# Substitutions in an antibody Fv against a PIN domain protein

The target is a PIN domain-containing protein from Actinomycetota.

Target sequence: MIYVDGTALCRFLPGVRYFDEFNDFAVPRIHELATTQLGFTELRQAAELYPRDQKAAAFDVVEMVRGAIPVIRFSEHNVSVSTHAVAVLKPFAALHLGAAVAHSQIHAILTYDAELARAAELYELQVLSPGLAPGWHNVTGA

Starting Fv, with heavy (H:) and light (L:) chains each numbered sequentially: VH: QVQLVQSGAEVKKPGSSVKVSCKASGGSINGDAIHWVRQAPGQGLEWIGRIYPLLEHKNYNQKFKGRATITADKSTSTAYMELSSLRSEDTAVYYCARQPFKPYSPMDYWGQGTLVTVSS VL: QIQLTQSPSSLSASVGDRVTITCSASSSISFIYWYQQKPGKAPKAWIYYTSNLQSGVPSRFSGSGSGTDYTLTISSLQPEDFATYYCQQESGSTVTFGGGTKVEIK

In silico complex, binder last:
């Protein structure tokens, strides 16, 4: 399975940079994706920012994605991993990392957050960011 | 239940274009994939492409890139396929088919088909 | 692009016969779909995710396989089963159908 964080989930919404590259990768692999309620909350927050005349369509995308991607529940184990990661990650990124690392069937993370991507590599997760060059997360200002 | 109703048969000359419509009734297709598949007389199924209307995202069989254009009108729940520079080998029945946006879902609802005949 | 080769392209069988249709992929895939088509009709979804029967498909149908080799089997052929069967895969951003297997009355 591939863990998808909020920064990647937002690429299901039109008008976000790398929308086409993300969807070319993710849509055919929808059966391999997993996220958390935090990821879905971030996606819904992104849809809330759309203009009034586009907001209903953005929320329809949120519900379409919610119906297709399973949720990993937060546990004492995966939150414990998150707690160790807050030394270098903001709390939401640490929660995503903990959910991905603690799950035995997740081998990759799909993200556009450079700090999360760097941390995920230290835990031997493959980093996937369609549209970005290899090593993009090691560049200052990414 | 969703029903897919396609536009009627067409006779076209080589070099012209055709636009086939696929209207959903009994439900919306905006949250699903709509595929276009053709079948030449006595032949197998050939995938042309698909659209995800809510995502505004499309994929084409490379054989048809540059000739096929797939679009959708979300307000009418209607998908369209336009094929340009028609040749006699484009004579086929053209189907639209819905694929639910869920893991491991087949093309579960098909239109009745639209015969396009290309002859001089 | 992954190609699907169906075998045989056609077969003749009697009611009650066991029929096996194969679908071979040019490279490894994770699962396959099967469709049934009768003359003059649109295809119908028949088997999804390699082995799961669509609603209303009789239990005499089964699907199996992995990697490059997949099969559809009819344990005891019935008159309503005479049709053409297509396998289909999706990988990356493309969809491919097999060439079809026509099952005819002997």
């Amino acid at each position: 399975m591939i863990y998808v964080d909020g920064t990647a989930l937002c690429r299901f919404l039109p008008g976000v940079r790398y929308f086409d590259e993300f969807n070319d990768f993710a849509v055919p692999r929808i059966h391999e994706l997993a996220t958390t309620q935090l990821g879905f909350t971030e996606l819904r927050q992104a849809a809330e920012l759309y203009p009034r005349d586009q907001k209903a369509a953005a929320f329809d995308v949120v519900e379409m994605v919610r119906g297709a991607i399973p949720v990993i529940r937060f546990s004492e184990h995966n939150v414990s991993v998150s707690t160790h990661a807050v030394a270098v990650l903001k709390p939401f990124a640490a929660l995503h990392l903990g959910a991905a690392v603690a799950h035995s069937q997740i081998h990759a993370i799909l993200t556009y957050d450079a700090e999360l991507a760097r941390a995920a590599e230290l835990y031997e997760l493959q980093v996937l960011s369609p549209g970005l060059a290899p090593g993009w997360h090691n560049v200052t200002g990414a | 239940q969703v029903q897919l109703v396609q536009s009627g048969a067409e006779v076209k000359k080589p070099g012209s274009s055709v636009k086939v419509s696929c209207k959903a009734s009994g439900g919306s297709i905006n949250g699903d994939a709509i595929h276009w598949v053709r079948q030449a007389p006595g032949q197998g199924l050939e995938w042309i492409g698909r659209i995800y209307p809510l995502l505004e995202h499309k994929n084409y069989n490379q054989k048809f890139k540059g000739r096929a254009t797939i679009t959708a009108d979300k307000s009418t729940s209607t998908a369209y396929m336009e094929l340009s520079s028609l040749r006699s080998e484009d004579t086929a029945v053209y189907y639209c088919a819905r694929q639910p946006f869920k893991p491991y879902s087949p093309m579960d609802y098909w239109g009745q088909g639209t015969l396009v005949t290309v002859s001089s | 692009q992954i190609q699907l080769t169906q075998s045989p392209s056609s077969l003749s069988a009697s009611v009650g016969d066991r029929v096996t249709i194969t679908c071979s992929a040019s490279s490894s895939i994770s699962f396959i779909y099967w469709y049934q088509q009768k003359p003059g009709k649109a295809p119908k979804a028949w088997i999804y995710y390699t082995s799961n029967l669509q609603s209303g498909v009789p239990s005499r149908f089964s699907g199996s396989g992995s990697g490059t080799d997949y099969t559809l089997t009819i344990s005891s052929l019935q008159p309503e089963d005479f049709a053409t069967y297509y396998c289909q895969q999706e990988s990356g951003s493309t969809v491919t159908f097999g060439g079809g297997t026509k099952v005819e009355i002997k």

All structures and changes in binding described here come from computation, not from measurement.

## Step 1: H:K102N and L:F31P

In the starting design, the first parent, H:Lys102 of CDR-H3 grazes target Gly67 and Ala68, while L:Phe31 of CDR-L1 rests against target His31. Together, H:K102N and L:F31P are predicted to reduce affinity, and the parent is kept. The variant cannot be placed reliably on the target, so contacts cannot show which substitution is responsible.

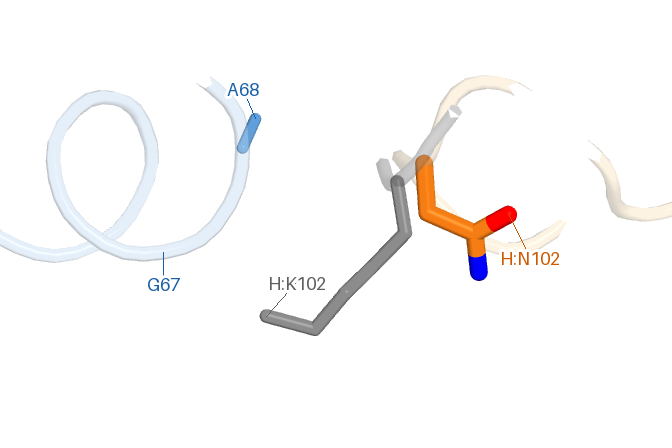
H:K102N near target Gly67 and Ala68, with the old side chain gray, the new one orange and target residues blue. Dashes in these pictures mark polar contacts in a single prediction; the text follows the consensus of the predictions, so the two can differ.

## Step 2: H:P103I

H:Pro103 of CDR-H3 lies against target His31 and Ala68. Predicted binding of the H:P103I variant is weaker than that of the parent, and it is discarded. No dependable model of the complex emerges, but the proline ring may hold the loop in a shape that isoleucine cannot maintain.

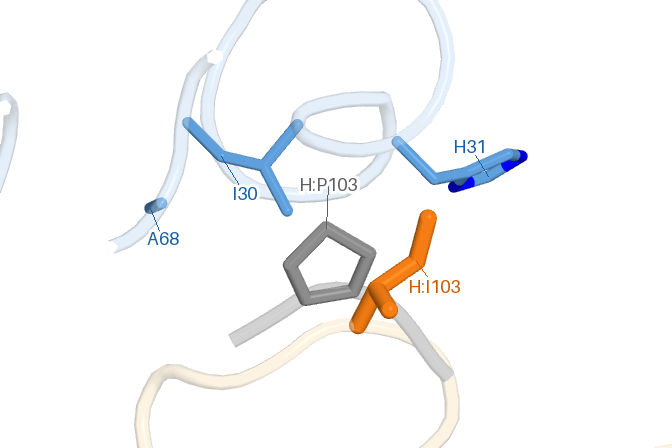
H:P103I with target Ile30, His31 and Ala68.

## Step 3: L:G92W

L:Gly92 of CDR-L3 only brushes target Pro28. If L:G92W were made, binding would probably be about the same, so the parent stays. The tryptophan reaches target Arg29, apparently too peripheral a contact to matter much.

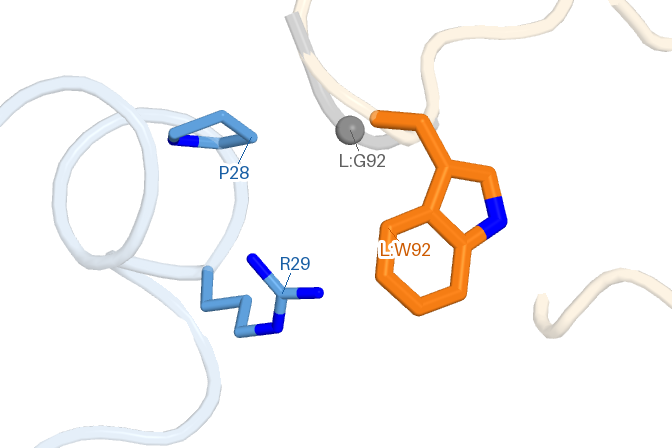
L:G92W with target Pro28 and Arg29.

## Step 4: H:E56G and H:H57N

In CDR-H2, H:Glu56 skims target Phe19, while H:His57 contacts target Asn23 and Asp24 and hydrogen-bonds to the latter. Combining H:E56G with H:H57N is predicted to lower affinity, and neither is retained. The bound arrangement is uncertain. Glycine may loosen the loop, or asparagine may cover less of the target helix than a ring does.

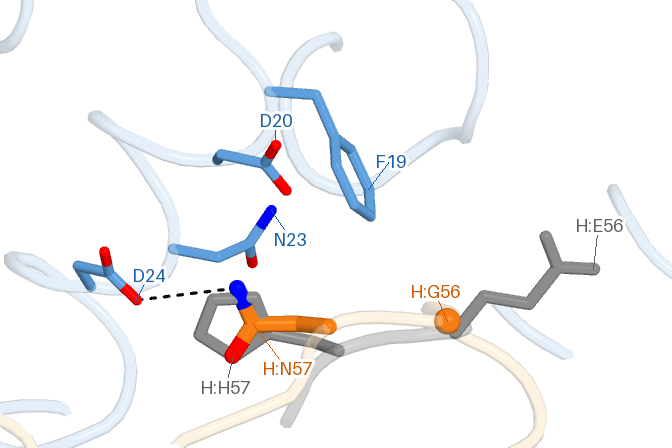
H:H57N and H:E56G with target Phe19, Asp20, Asn23 and Asp24.

## Step 5: L:E90D

L:Glu90 of CDR-L3 has no consistent contact with the target. The L:E90D variant is modelled as binding more strongly and becomes the parent. The aspartate just reaches target Pro28, which hardly explains the gain. Perhaps the same charge fits better on a shorter side chain.

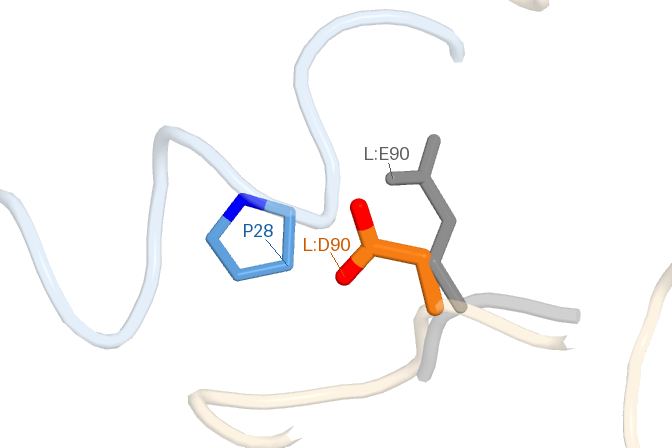
L:E90D beside target Pro28.

## Step 6: H:D32L, H:Y52W, H:H57Y and L:F31Y

H:Asp32 of CDR-H1 makes no lasting target contact, and H:Tyr52 of CDR-H2 sits on target Val27. In this parent, H:His57 touches target Asp20 and Asn23 and hydrogen-bonds to Asp24, while L:Phe31 meets target His31. With H:D32L, H:Y52W, H:H57Y and L:F31Y, binding would probably be greatly improved, and all four are carried forward.

H:Leu32 still makes no lasting contact, and H:Trp52 stays on target Val27. H:Tyr57 lies against target Phe19, Asn23 and Asp24, hydrogen-bonding to both the backbone and side chain of Asp24. L:Tyr31 keeps target His31 and adds a hydrogen bond to the backbone of target Pro28. Nearby, H:Leu54 gains target Val61, and H:Phe101 trades target Val27 for Phe12 and Val65. The tyrosines plausibly help by combining ring packing with a hydroxyl group, but no single substitution can be credited.

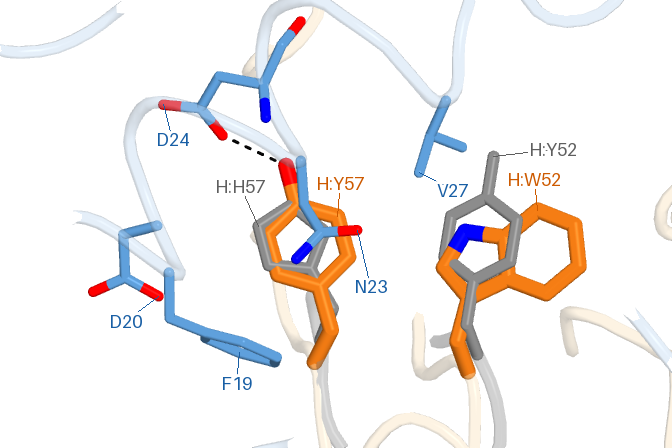
H:H57Y and H:Y52W with target Phe19, Asp20, Asn23, Asp24 and Val27.

## Step 7: H:Y57N

H:Tyr57 spans target Phe19, Asn23 and Asp24. Compared with the parent, H:Y57N is predicted to reduce affinity sharply, so tyrosine stays. Asparagine still hydrogen-bonds to target Asp24 but loses the packing and the backbone bond. Elsewhere, H:Leu55 loses target Val61, H:Pro103 loses target Ile30, and L:Tyr31 loses its bond to target Pro28. The ring therefore seems to help seat the whole interface.

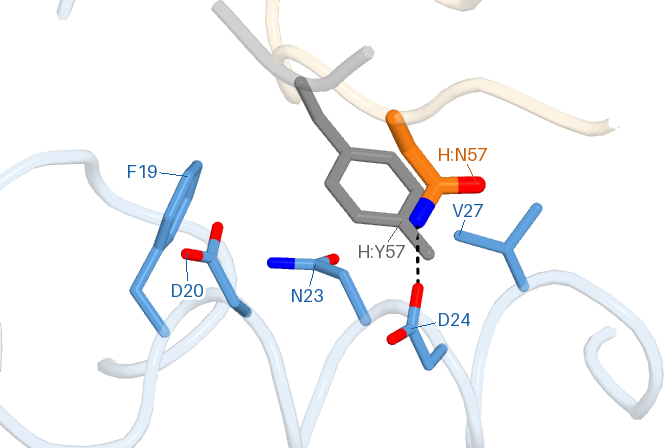
H:Y57N with target Phe19, Asp20, Asn23, Asp24 and Val27.

## Step 8: H:P103M

H:Pro103 now contacts target Ile30 and His31. Computed binding of the H:P103M variant is far weaker than the parent's, and proline is kept. Methionine touches the same residues, and H:Phe101 even regains target Val27, so the contacts do not explain the loss. As with isoleucine, the cost may lie in releasing proline's restraint on the backbone.

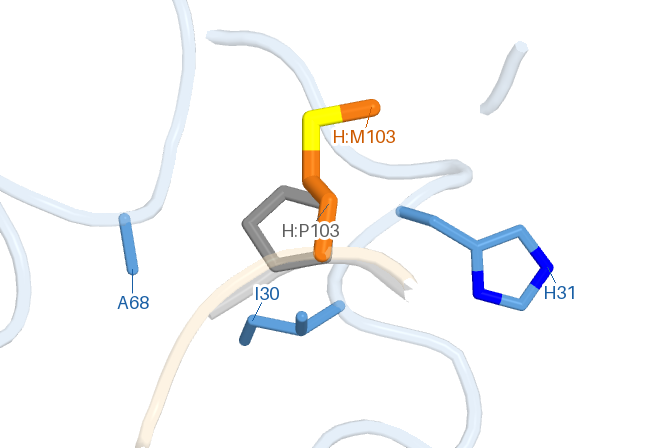
H:P103M with target Ile30, His31 and Ala68.

## Step 9: H:Y57R and L:Y49S

H:Tyr57 covers target Phe19, Asn23 and Asp24, while L:Tyr49 of CDR-L2 both leans on and hydrogen-bonds to target His31. If H:Y57R and L:Y49S were made, binding would probably be compromised, so the parent stands.

Arginine contacts target Asn23 and forms a salt bridge with Asp24 but gives up Phe19, and serine falls short of the target. H:Leu55 loses target Phe12 and Val61, and H:Pro103 loses target Ile30, although H:Phe101 gains target Val27 and H:Lys102 engages target Gly67. The new interactions apparently cannot repay the removal of both aromatic rings.

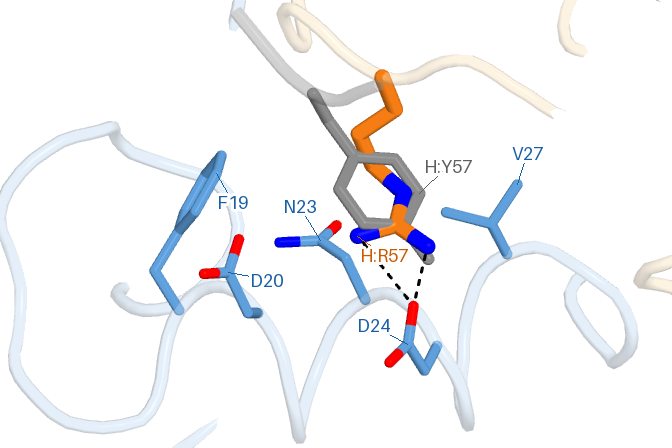
H:Y57R with target Phe19, Asp20, Asn23, Asp24 and Val27.

## Step 10: H:K102W

H:Lys102 lightly touches target Ile30 and Ala68. H:K102W is predicted to cause a large drop in affinity and is rejected. The model gives no trustworthy placement. Since the earlier variant containing asparagine here also fared poorly, a flexible, charged side chain may matter in ways its sparse contacts do not reveal.

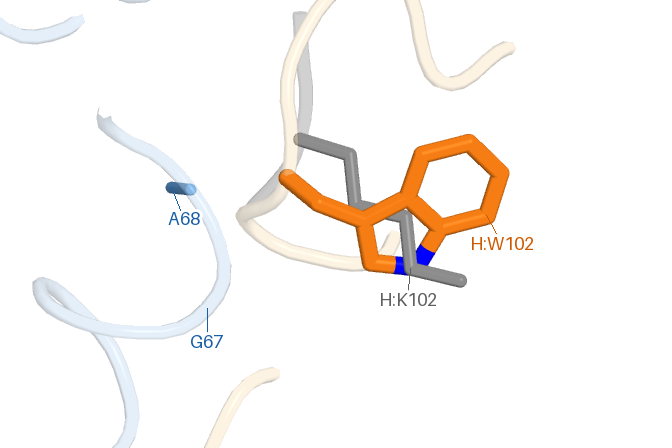
H:K102W with target Gly67 and Ala68.

## Step 11: H:L32S and H:Y57N

H:Leu32 has no stable target partner, whereas H:Tyr57 engages target Phe19, Asn23 and Asp24. The variant with H:L32S and H:Y57N is expected to bind far more weakly than the parent and is set aside. Serine likewise finds no partner, and asparagine keeps only a hydrogen bond to target Asp24. The neighbouring losses of step 7 recur, though H:Leu55 picks up target Asn23. H:Y57N could account for the result alone, leaving the role of H:Leu32 unresolved.

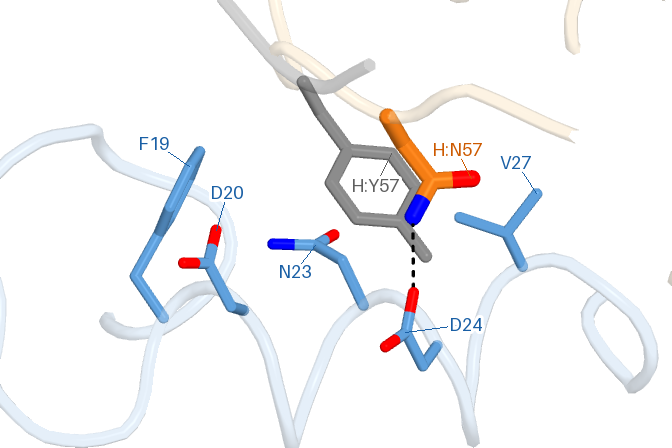
H:Y57N among target Phe19, Asp20, Asn23, Asp24 and Val27.

## Step 12: H:L55M and L:S91G

H:Leu55 of CDR-H2 nestles against target Phe12, Val61 and Met64, while L:Ser91 of CDR-L3 grazes target Asp24. Making H:L55M and L:S91G would probably improve binding, and this variant becomes the parent.

Methionine keeps the same hydrophobic partners, and glycine makes no consistent contact. L:Asp90 settles against target Pro28, while H:Tyr57 loses its packing against target Asp24 but retains the hydrogen bonds. Flexible methionine may fit the patch better, or glycine may let CDR-L3 adjust. The two effects are not separated.

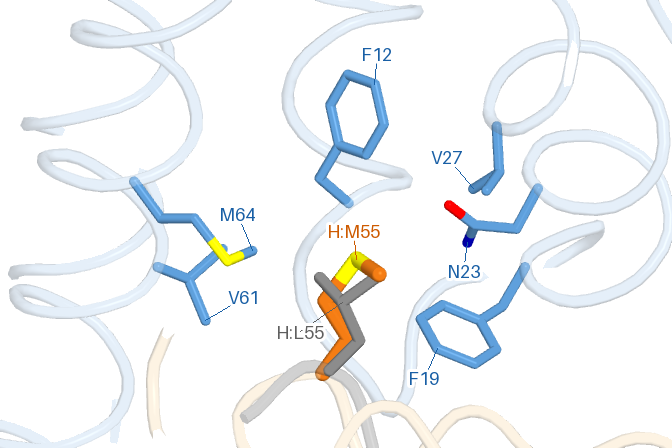
H:L55M with target Phe12, Phe19, Asn23, Val27, Val61 and Met64.

## Step 13: H:P103R and L:D90H

H:Pro103 rests on target Ile30, His31 and Ala68, and L:Asp90 on target Pro28. H:P103R with L:D90H is predicted to reduce affinity, and neither is adopted. Arginine hydrogen-bonds to the backbone of target Ile30 and His31 and contacts His31 and Pro70. L:His90 stays on target Pro28, but H:Met55 loses target Phe12. The result again fits a structural role for proline, although the histidine may contribute.

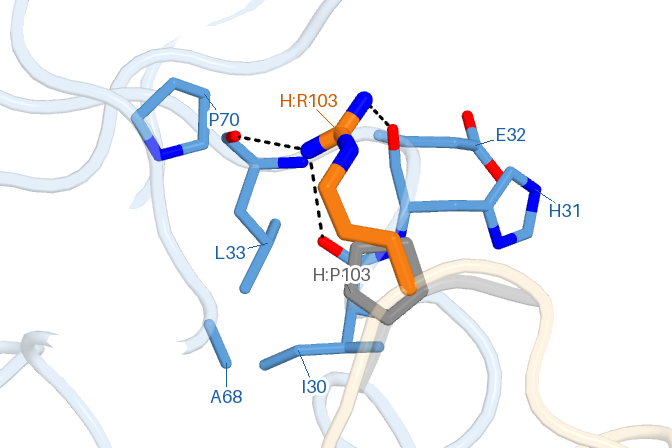
H:P103R with target Ile30, His31, Glu32, Leu33, Ala68 and Pro70.

## Step 14: H:M55T

H:Met55 occupies the patch formed by target Phe12, Val61 and Met64. Predicted binding of the H:M55T variant is much weaker than the parent's, so methionine remains. No reliable complex is obtained, but short, polar threonine is probably ill suited to a surface that leucine and methionine both reach.

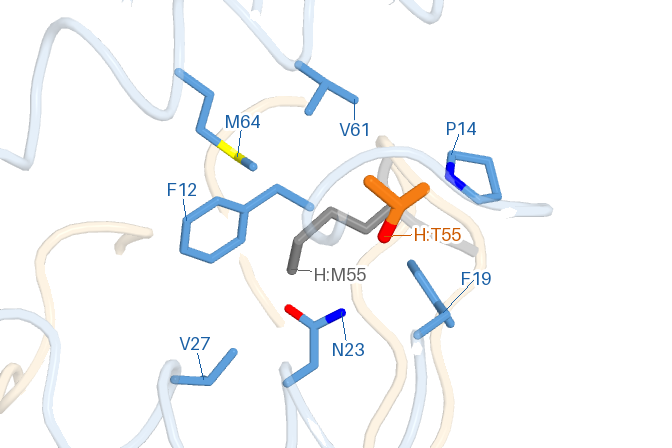
H:M55T overlaid on the parent's pose, with target residues including Phe12, Val61 and Met64.

## Step 15: L:Y31V and L:Y49S

L:Tyr31 and L:Tyr49 both contact target His31, and L:Tyr31 also hydrogen-bonds to the backbone of target Pro28. If L:Y31V and L:Y49S were made, binding would probably suffer, so both tyrosines stay. Valine touches target His31 but lacks the hydrogen bond, serine loses contact, and H:Met55 slips from target Phe12. Target His31 appears to prefer aromatic neighbours, though neither substitution is tested alone.

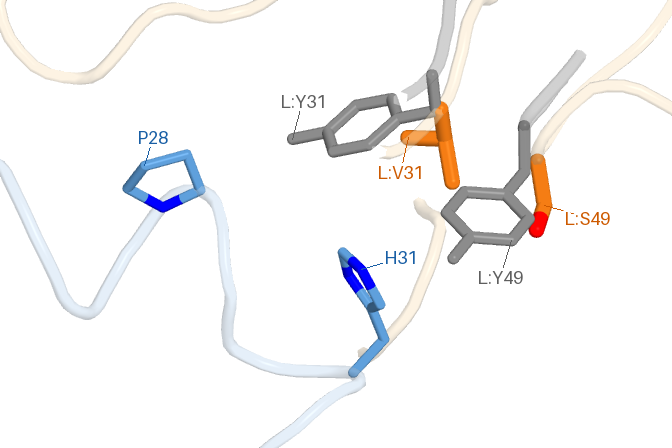
L:Y31V and L:Y49S with target Pro28 and His31.

## Step 16: H:N30Y and H:Y104L

H:Asn30 of CDR-H1 skims target Asp60 and Met64, and H:Tyr104 of CDR-H3 lies against target His31. Together, H:N30Y and H:Y104L are predicted to lower affinity, leaving the parent in place. H:Tyr30 only brushes target Asp60, H:Leu104 still meets target His31, and H:Met55 loses target Phe12. Leucine may match the histidine ring less well than tyrosine does, but either substitution could be responsible.

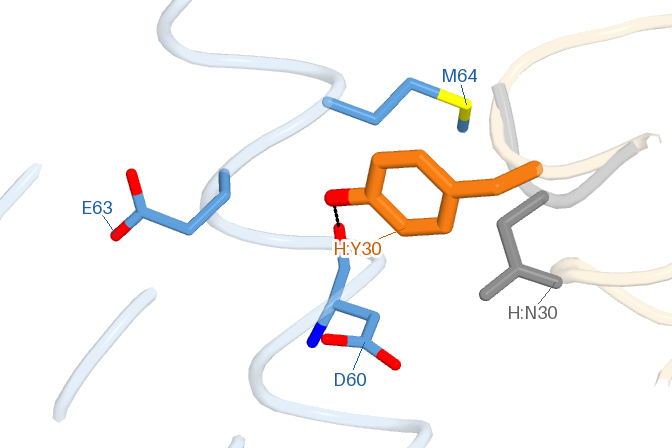
H:N30Y with target Asp60, Glu63 and Met64.

## Step 17: H:F101L

H:Phe101 of CDR-H3 sits among target Phe12, Ile30, Met64, Val65 and Ala68. The H:F101L variant is computed to bind far more weakly than the parent and is dropped. Its position on the target is uncertain. Leucine is hydrophobic too, but probably lacks the size and flat face needed to fill this space.

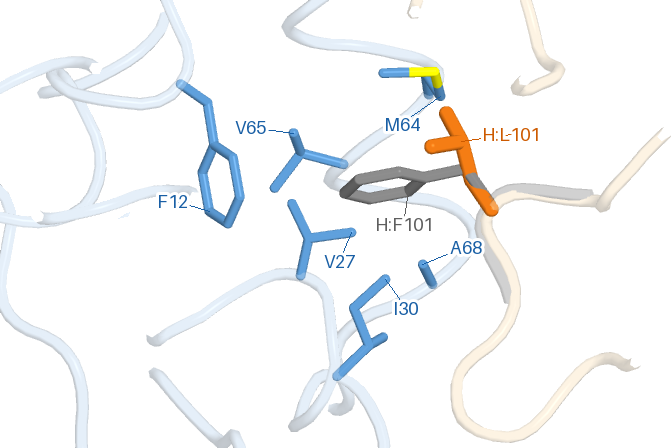
H:F101L overlaid on the parent's pose, with target Phe12, Val27, Ile30, Met64, Val65 and Ala68.

## The final design

The best design is the parent established in step 12, predicted to bind far more strongly than the starting Fv through a confidently modelled interface. It carries H:D32L, H:Y52W, H:L55M, H:H57Y, L:F31Y, L:E90D and L:S91G.

Final sequence: VH: QVQLVQSGAEVKKPGSSVKVSCKASGGSINGLAIHWVRQAPGQGLEWIGRIWPLMEYKNYNQKFKGRATITADKSTSTAYMELSSLRSEDTAVYYCARQPFKPYSPMDYWGQGTLVTVSS VL: QIQLTQSPSSLSASVGDRVTITCSASSSISYIYWYQQKPGKAPKAWIYYTSNLQSGVPSRFSGSGSGTDYTLTISSLQPEDFATYYCQQDGGSTVTFGGGTKVEIK

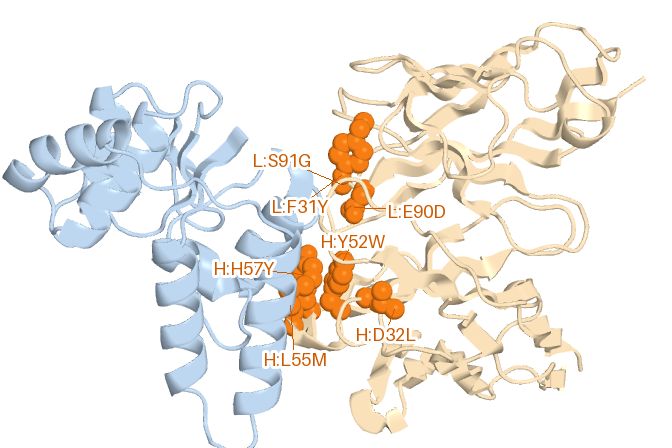
The final complex, with the target pale blue, the binder pale orange and side chains that differ from the start as orange spheres.

## What this target wants from a binder

The predictions favor substantial nonpolar side chains on the helical surface around target Phe12, Val61 and Met64. H:Phe101 and H:Met55 supply them, flanked by H:Leu54 and by H:Trp52 on target Val27.

At the more polar sites, they favor aromatic rings that can also hydrogen-bond. H:Tyr57 covers target Phe19, Asn23 and Val27 and joins H:Asn59 in bonding to target Asp24. L:Tyr31, L:Tyr49 and H:Tyr104 surround target His31, with L:Tyr31 also bonding to the backbone of target Pro28. Beside that proline, L:Asp90 is preferred to the longer glutamate.

The predictions argue against shrinking H:Met55, H:Tyr57 or H:Phe101, stripping the rings from around target His31, or replacing H:Lys102 or H:Pro103. Variants that gain a salt bridge or hydrogen bonds while giving up aromatic packing or the proline are still predicted to bind more weakly.